# Nanobody mutations against a Flavobacteriaceae protein tyrosine phosphatase

The target was a protein tyrosine phosphatase from Flavobacteriaceae.

Target sequence: MSEQPSKKEFYRLEDFGIKTILNFRRLKDDAKKAKGTQLQLEHLPLKAAEINEKDIITGLQIINTAQKPILIHCWHGSDRTGVMTAAYRIVFENWSKEDAIKEFRRPEFGYHEKWYPNLVDLLNDLDVTKIRDELGL

Starting nanobody, numbered sequentially along the chain: QVQLQESGGGLVEAGGSLRLSCLGSGLAFRLYLSGWFRQAPGKEREFVASISRSDGSTNYADSVKGRFTISRDNAKNTVYLQMSSLKPEDTAVYYCAGPGLSQFLVWGQGTQVTVSS

In silico complex, binder last:
Amino acid sequence: MSEQPSKKEFYRLEDFGIKTILNFRRLKDDAKKAKGTQLQLEHLPLKAAEINEKDIITGLQIINTAQKPILIHCWHGSDRTGVMTAAYRIVFENWSKEDAIKEFRRPEFGYHEKWYPNLVDLLNDLDVTKIRDELGL
Amino acid sequence: QVQLQESGGGLVEAGGSLRLSCLGSGLAFRLYLSGWFRQAPGKEREFVASISRSDGSTNYADSVKGRFTISRDNAKNTVYLQMSSLKPEDTAVYYCAGPGLSQFLVWGQGTQVTVSS
Repeated sequence: MSEQPSKKEFYRLEDFGIKTILNFRRLKDDAKKAKGTQLQLEHLPLKAAEINEKDIITGLQIINTAQKPILIHCWHGSDRTGVMTAAYRIVFENWSKEDAIKEFRRPEFGYHEKWYPNLVDLLNDLDVTKIRDELGL
Repeated sequence: QVQLQESGGGLVEAGGSLRLSCLGSGLAFRLYLSGWFRQAPGKEREFVASISRSDGSTNYADSVKGRFTISRDNAKNTVYLQMSSLKPEDTAVYYCAGPGLSQFLVWGQGTQVTVSS
């Protein structure tokens, strides 16, 4: 059986106490597999090569307003979830851009920097004051 | 990849207490949530308790409420399960769990808890 999320896994996340799942996959949402749970399902289709600051603001707004705890995922790989996590560190947890990028670059994230160097550029270029203002922080 | 290592299991008499530990290593969890499941022989793995790093909120299965307490030490990257008033039906392999980077949950190897009557 594939290690991809199953219907059982969504029920386990609900039992575990997850309230919201934010999915970055372009073509598939979680609705079918999460059927029967009380999980709040959010879907923000992202293309790693094209993520911009507006996408970051949108994702962070979803995270900011959602019932917590929230799990973010893009199913396979960590490019989209990793850059959003780094943005979360910077905007909500007051991490420096340097520290957030160092975490994002750790091998455990599986970030494909050779293919998506735009993601580090995006993080370096974030206007954190503007983003916090837009999020009411 | 997040790796989880449980310890503290053993044999204990009914009514007794036991403290389980779960050491996390590798990369920090996204939006941190950690917890415990257990699996008795012939049964499916069932939820026991969880704790959020962000606000410290906890969740417990009804069968353990009032008897088990989950806590965490963020400096040591360790989650604890304090078990009190143990019953024979608490006998199980206890698994630490947390969200993975590209997977929903990752699991430790498990630690055996046996409660004798």

All structures and binding effects here are computational predictions, not experimental observations.

## CDR1 and the surface around target Phe16

The first variant carried Leu33Tyr, and its predicted effect on binding was strongly unfavorable relative to the starting design, the initial reference. Binder Leu33, in CDR1, had rested against target Phe16, Gly17, Ile18 and Pro69. The variant could not be placed reliably on the target, perhaps because a broad, rigid ring fitted this spot poorly.

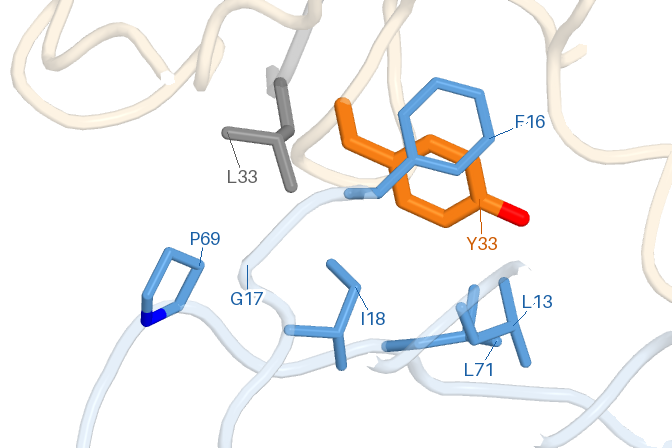
Leu33Tyr near target Phe16, Gly17, Ile18 and Pro69, with the old side chain gray, the new one orange and target residues blue. Each close-up shows one of several predicted models, with close polar atoms joined by dashes; some don't hold up in repeat predictions, and the text doesn't count them.

When Leu33Arg and Phe104Ser were introduced, predicted binding weakened greatly. Binder Phe104, in CDR3, had lain against target Pro5, Glu9, Phe10, Leu13, Leu71 and His73. Serine is too small to cover that largely nonpolar patch, a plausible cost, although no dependable complex emerged to separate the two mutations.

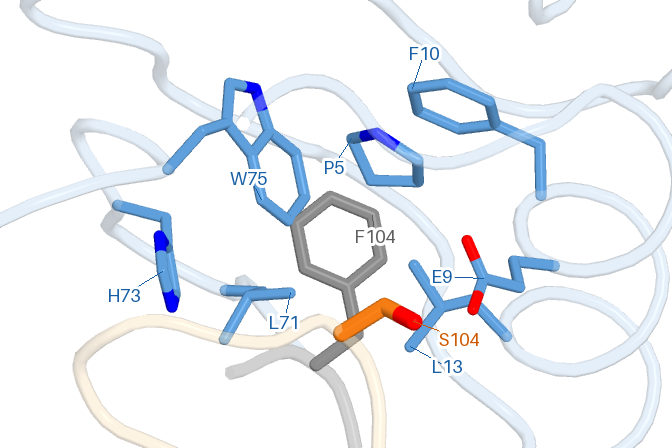
Phe104Ser beside target Pro5, Phe10, Leu13 and Leu71.

Once Leu33Val, Ser34Val, Gly35Met and Leu101Lys were combined, the nanobody became a much weaker predicted binder. Binder Ser34 and Gly35 had only grazed target Phe16, while CDR3 Leu101 had leaned on target Phe109. Added bulk at 35 or a charge at 101 might have interfered, but the variant's position remained uncertain.

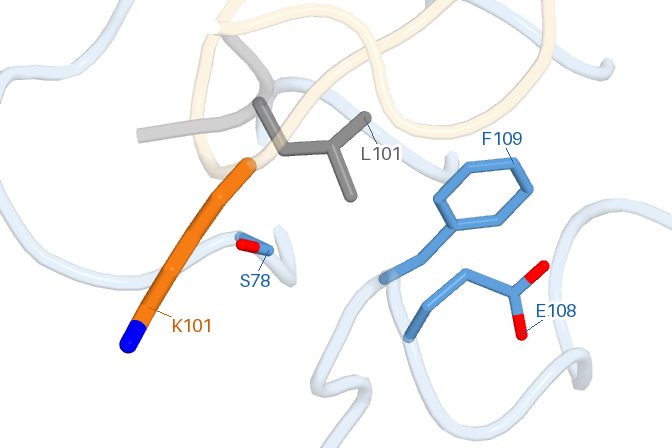
Leu101Lys near target Glu108 and Phe109.

In the Leu33Arg and Phe104Leu variant, the modelled hold on the target was far weaker. No convincing pose was found. Leucine kept binder position 104 hydrophobic but lacked the flat ring that had met target Leu13 and Leu71. That loss may have mattered, though the accompanying arginine confounded the comparison.

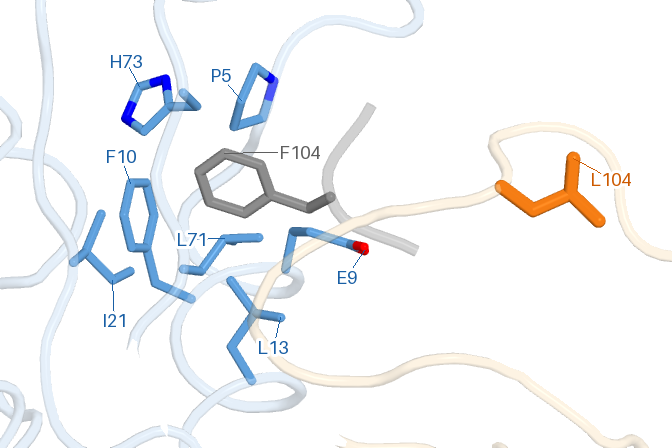
Phe104Leu, overlaid on the reference pose, near target Phe10, Leu13 and Leu71.

There was reason to expect much weaker binding from Ala28Asp, Arg30Thr, Leu33Ile and Ser102Ile together. Binder Ala28 and Arg30 had made no lasting target contact, and Ser102 had just brushed target Trp75, Gly77 and Ser78. Isoleucine branches close to the backbone and could have crowded either site, but without a reliable complex this remained conjecture.

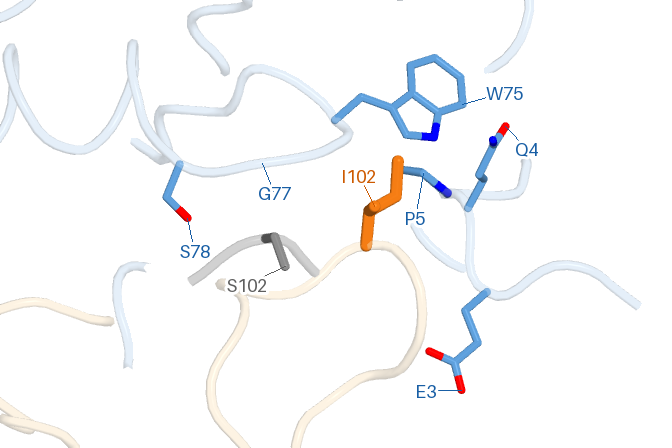
Ser102Ile, overlaid on the reference pose, near target Trp75, Gly77 and Ser78.

## CDR2 and the flanking loops

For Ser50Asp, the prediction was strongly unfavorable. Binder Ser50, in CDR2, had packed against target Phe16 and hydrogen-bonded to its backbone. The variant had no well-defined pose. Aspartate normally cannot donate a hydrogen bond as serine does, and its charge may also have been unwelcome near target Asp15.

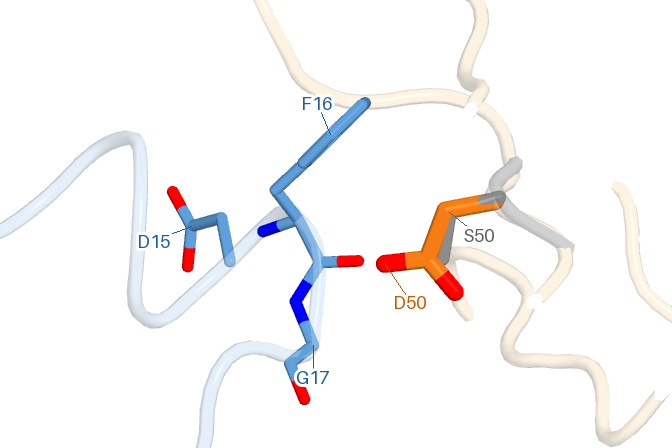
Ser50Asp, overlaid on the reference pose, beside target Asp15, Phe16 and Gly17.

The combination of Leu31Gln, Ser52Asp, Leu101Ile and Leu105Arg was also predicted to be highly unfavorable, and it could not be positioned with confidence. Binder Leu31 and Ser52 had contributed little contact, whereas Leu101 had met target Phe109, and Leu105 had covered target Leu13 and Phe16. Putting a charge on that last hydrophobic pair was one possible cause.

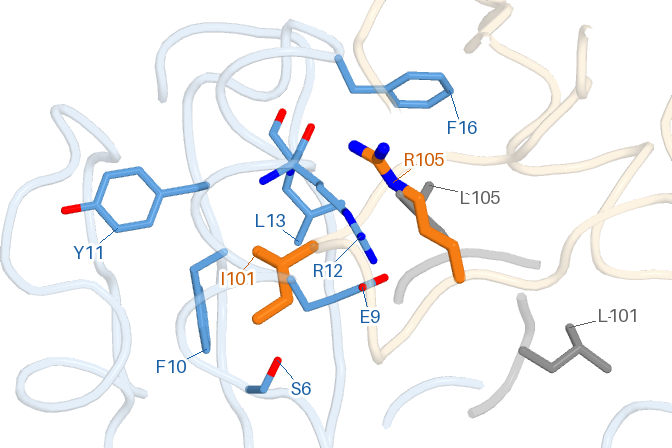
Leu101Ile and Leu105Arg, overlaid on the reference pose, with target Glu9, Arg12, Leu13 and Phe16.

When Gly26Ala and Ala97Ile were introduced, computed binding fell sharply. Binder Gly26 had skimmed target Arg106, and Ala97, at the base of CDR3, had skimmed target Phe16. No stable placement emerged. Such light contacts explained little, though small residues may have been needed for loop shape or clearance.

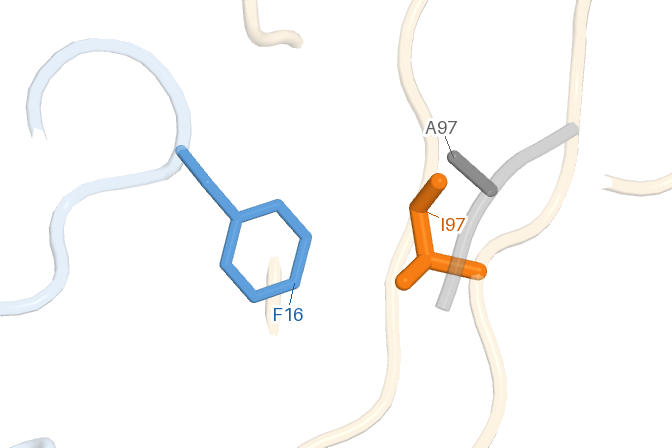
Ala97Ile beside target Phe16.

Once Arg30Phe, Leu31Gln, Ser34Asn and Gly35Lys were made in CDR1, the nanobody became a far weaker predicted binder, with no trustworthy pose. The first two positions had lacked persistent contacts, and the others had only bordered target Phe16. Lysine may have been hard to accommodate where glycine had needed almost no room.

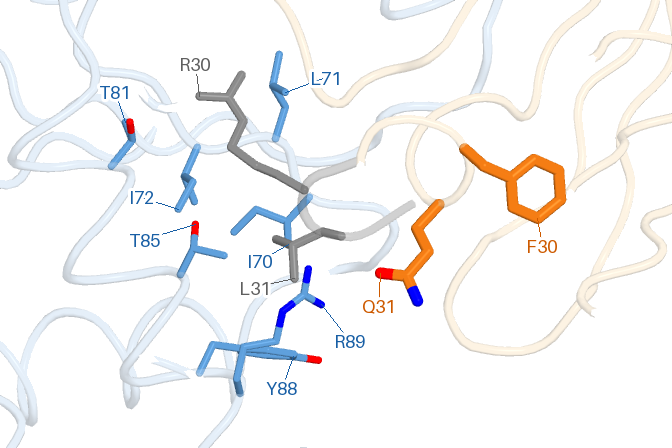
Arg30Phe and Leu31Gln, overlaid on the reference pose, near target Ile70, Ile72 and Tyr88.

## CDR3 and its surroundings

In the Phe104Gly and Leu105Phe variant, the predicted hold was weaker. Glycine removed the ring that had spanned target Pro5, Leu13 and Leu71, and probably loosened the loop. The complex was too uncertain to show whether binder Phe105 took over leucine's contacts with target Leu13 and Phe16.

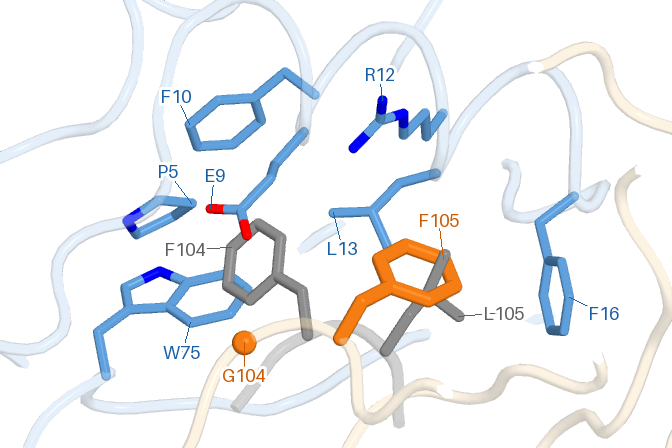
Phe104Gly and Leu105Phe near target Phe10, Leu13 and Phe16.

There was reason to expect stronger binding from Ser34Met with Leu101Ile, and this variant became the reference. Binder Met34 only grazed target Phe16, as serine had. Ile101 kept the contact with target Phe109 and added one with target Glu108. Its different branching may have improved the fit, but neither mutation was tested alone.

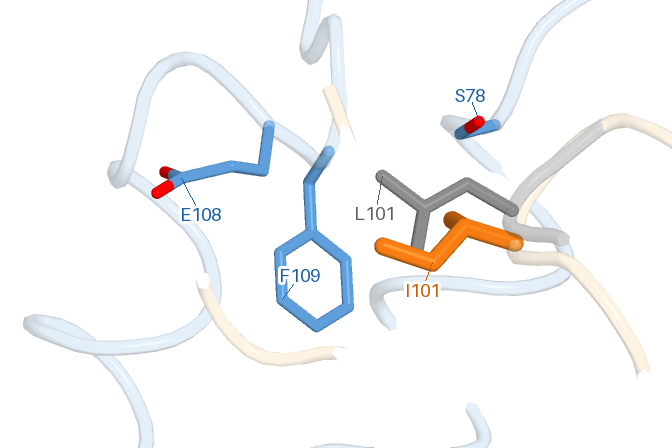
Leu101Ile beside target Glu108 and Phe109.

For Gly35Asn with Arg53Val, the prediction was strongly unfavorable, and the binding position was unresolved. Binder Arg53, in CDR2, had held no regular target contact. Gly35 had sat at the edge of target Phe16, so crowding there was again plausible.

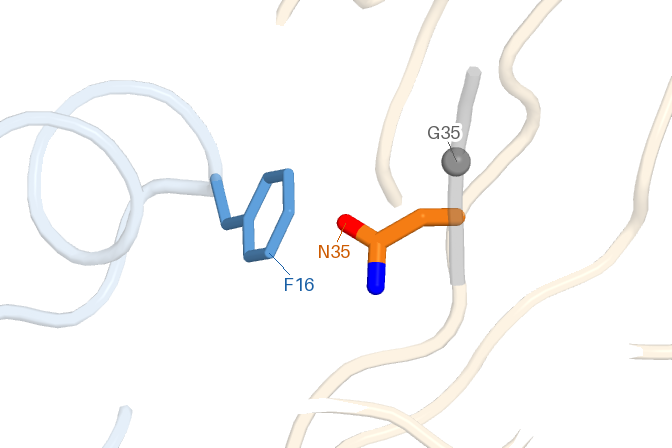
Gly35Asn beside target Phe16.

The set Leu27Ser, Tyr32Val, Pro99Arg and Phe104Tyr had an unfavorable predicted effect. The pose shifted, and binder Ser27 lost leucine's packing against target Glu103, Arg106, Glu108 and Phe109. Val32 only brushed target Pro69, and Tyr104 left the phenylalanine's patch for target Met1. Binder Arg99 added target Ile18 to its Phe16 contact, Glu44 formed a salt bridge with target Arg12, and Ile101 traded target Phe109 for Ile63 and Ile70. These gains apparently did not offset the lost packing.

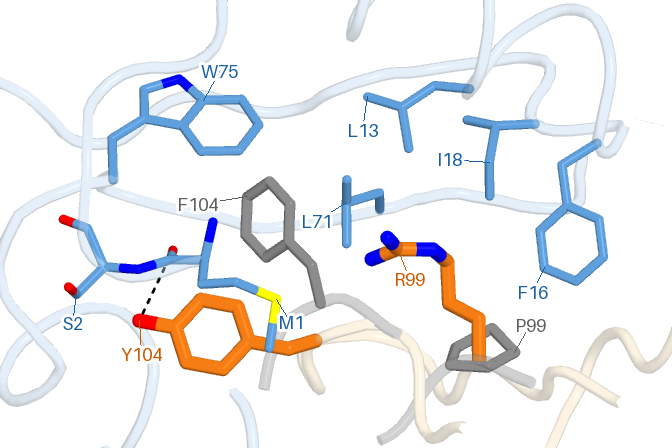
Phe104Tyr and Pro99Arg, with the old binder overlaid on the new pose, near target Met1, Leu13, Phe16 and Ile18.

When Tyr32Trp, Ser50Asn, Asn59Ser and Gly98Met were introduced, predicted binding weakened greatly. Binder Trp32 reached target Tyr88, Asn50 preserved the hydrogen bond to the target Phe16 backbone, and Met98 merely grazed that residue. Ser59 lost light contacts with target Asp15 and Gly17, and binder Leu33 left target Pro69. These modest changes did not explain so large a decline.

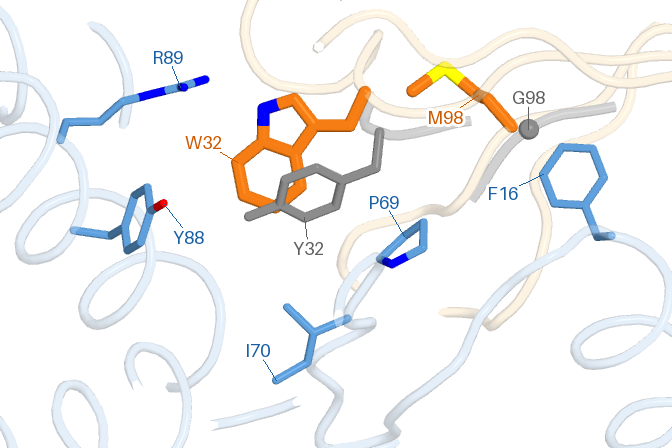
Tyr32Trp and Gly98Met near target Phe16, Pro69 and Tyr88.

## Where CDR3 and CDR1 meet the target

Once Pro99Val was introduced, the nanobody became a tighter predicted binder, and the variant replaced the reference. Binder Pro99 had packed only against target Phe16, while valine also reached target Leu13 and Ile18. The pose shifted: binder Ile101 gained a backbone-to-backbone hydrogen bond with target Ile72 and packing against target Tyr88, and Ser102 hydrogen-bonded to target Thr85. Binder Leu27 and Ile101 left target Phe109, and Phe104 left target Phe10. Removing proline's backbone constraint may have let CDR3 settle along the target strand, while valine covered more hydrophobic surface.

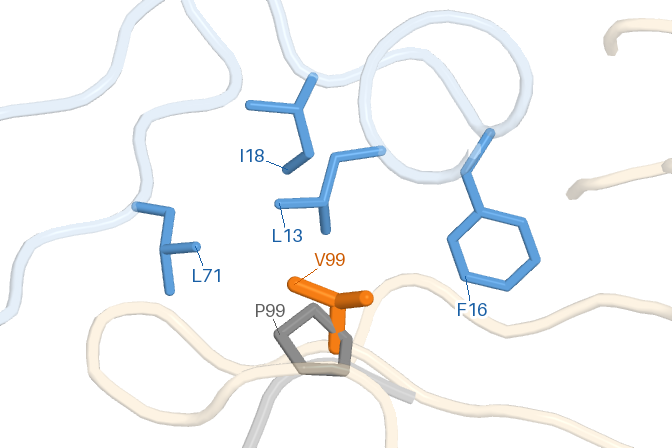
Pro99Val among target Leu13, Phe16, Ile18 and Leu71.

In the Arg30Ser variant, the modelled hold was weaker. Binder Arg30 had lightly touched target Trp95, and serine made no lasting contact. Arginine can lie favorably against an aromatic ring, but so faint a contact was only a tentative explanation.

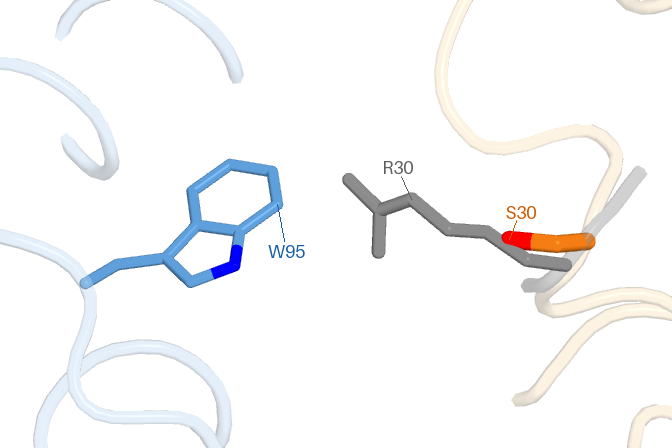
Arg30Ser near target Trp95.

There was reason to expect far weaker binding from Gly35Asp with Phe104Tyr, which yielded no credible pose. The mutations put a charge where binder Gly35 had bordered target Phe16, and a hydroxyl on the ring that had met target Leu13 and Leu71. Either could have been costly to shield from water.

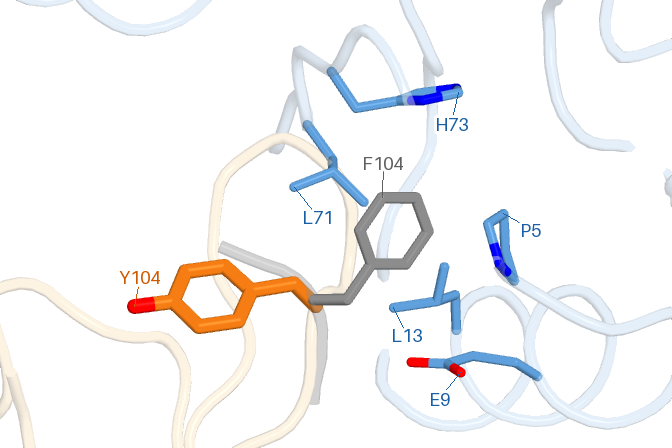
Phe104Tyr, overlaid on the reference pose, near target Pro5, Leu13, Leu71 and His73.

For Leu33Arg, Gly100Ser, Ser102Gly and Leu105Phe together, the prediction was favorable, and the variant became the reference. Binder Arg33 gave up leucine's contact with target Ile18 but still packed against target Phe16 and now hydrogen-bonded to its backbone. Phe105 retained packing on target Arg12, Leu13 and Phe16, and packed against target Glu9 in place of a backbone hydrogen bond. Ser100, like glycine, only brushed target Leu71, while Gly102 lost serine's packing on target Ile72 and bond to target Thr85. No single mutation could be credited. Arg33 and Phe105 had previously appeared only alongside replacements of binder Phe104, so retaining that ring, or the altered pose, may have made the difference.

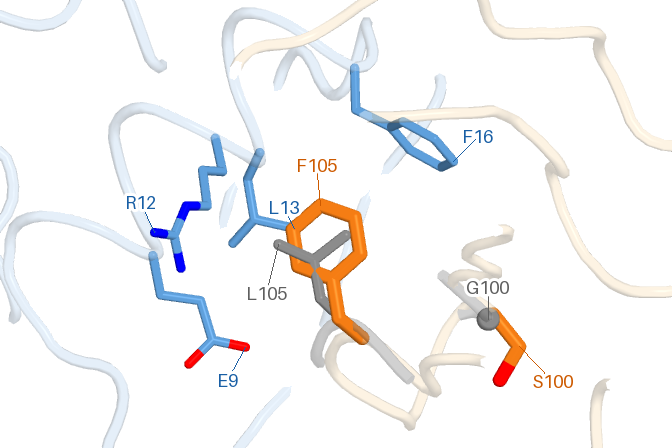
Leu105Phe and Gly100Ser, with target Glu9, Arg12, Leu13 and Phe16.

## The assembled interface

This last reference was the best design, with a confidently modelled interface and far better predicted binding than the start. It carried Leu33Arg, Ser34Met, Pro99Val, Gly100Ser, Leu101Ile, Ser102Gly and Leu105Phe.

Final sequence: QVQLQESGGGLVEAGGSLRLSCLGSGLAFRLYRMGWFRQAPGKEREFVASISRSDGSTNYADSVKGRFTISRDNAKNTVYLQMSSLKPEDTAVYYCAGVSIGQFFVWGQGTQVTVSS

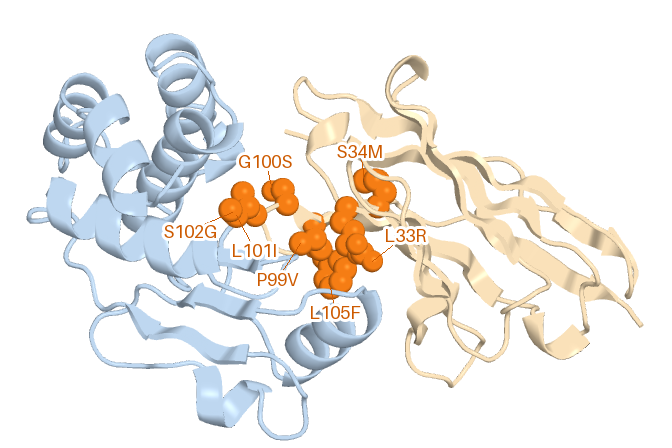
The final complex, with the target pale blue, the binder pale orange and the changed side chains as orange spheres.

The predictions favored enclosing target Phe16 and its neighbors Leu13 and Ile18 with mostly hydrophobic side chains, supplied by binder Phe37, Phe47, Ala97, Val99 and Phe105. Binder Arg33, Ser50 and Asn59 added hydrogen bonds to the exposed backbone of target Asp15 and Phe16. In CDR3, the models favored valine over proline at 99, a branched hydrophobic residue at 101 against target Ile63, Ile70, Ile72 and Tyr88, and phenylalanine at 104 against target Pro5, Leu13, Leu71 and His73.

Taken singly, aspartate at binder position 50, tyrosine at 33 and serine at 30 were predicted to weaken binding. Every variant that replaced binder Gly35 or Phe104 also fared worse, though always with other mutations present. The predictions therefore favored keeping position 35 small, preserving the ring at 104 and placing polar groups where the target backbone could pair with them.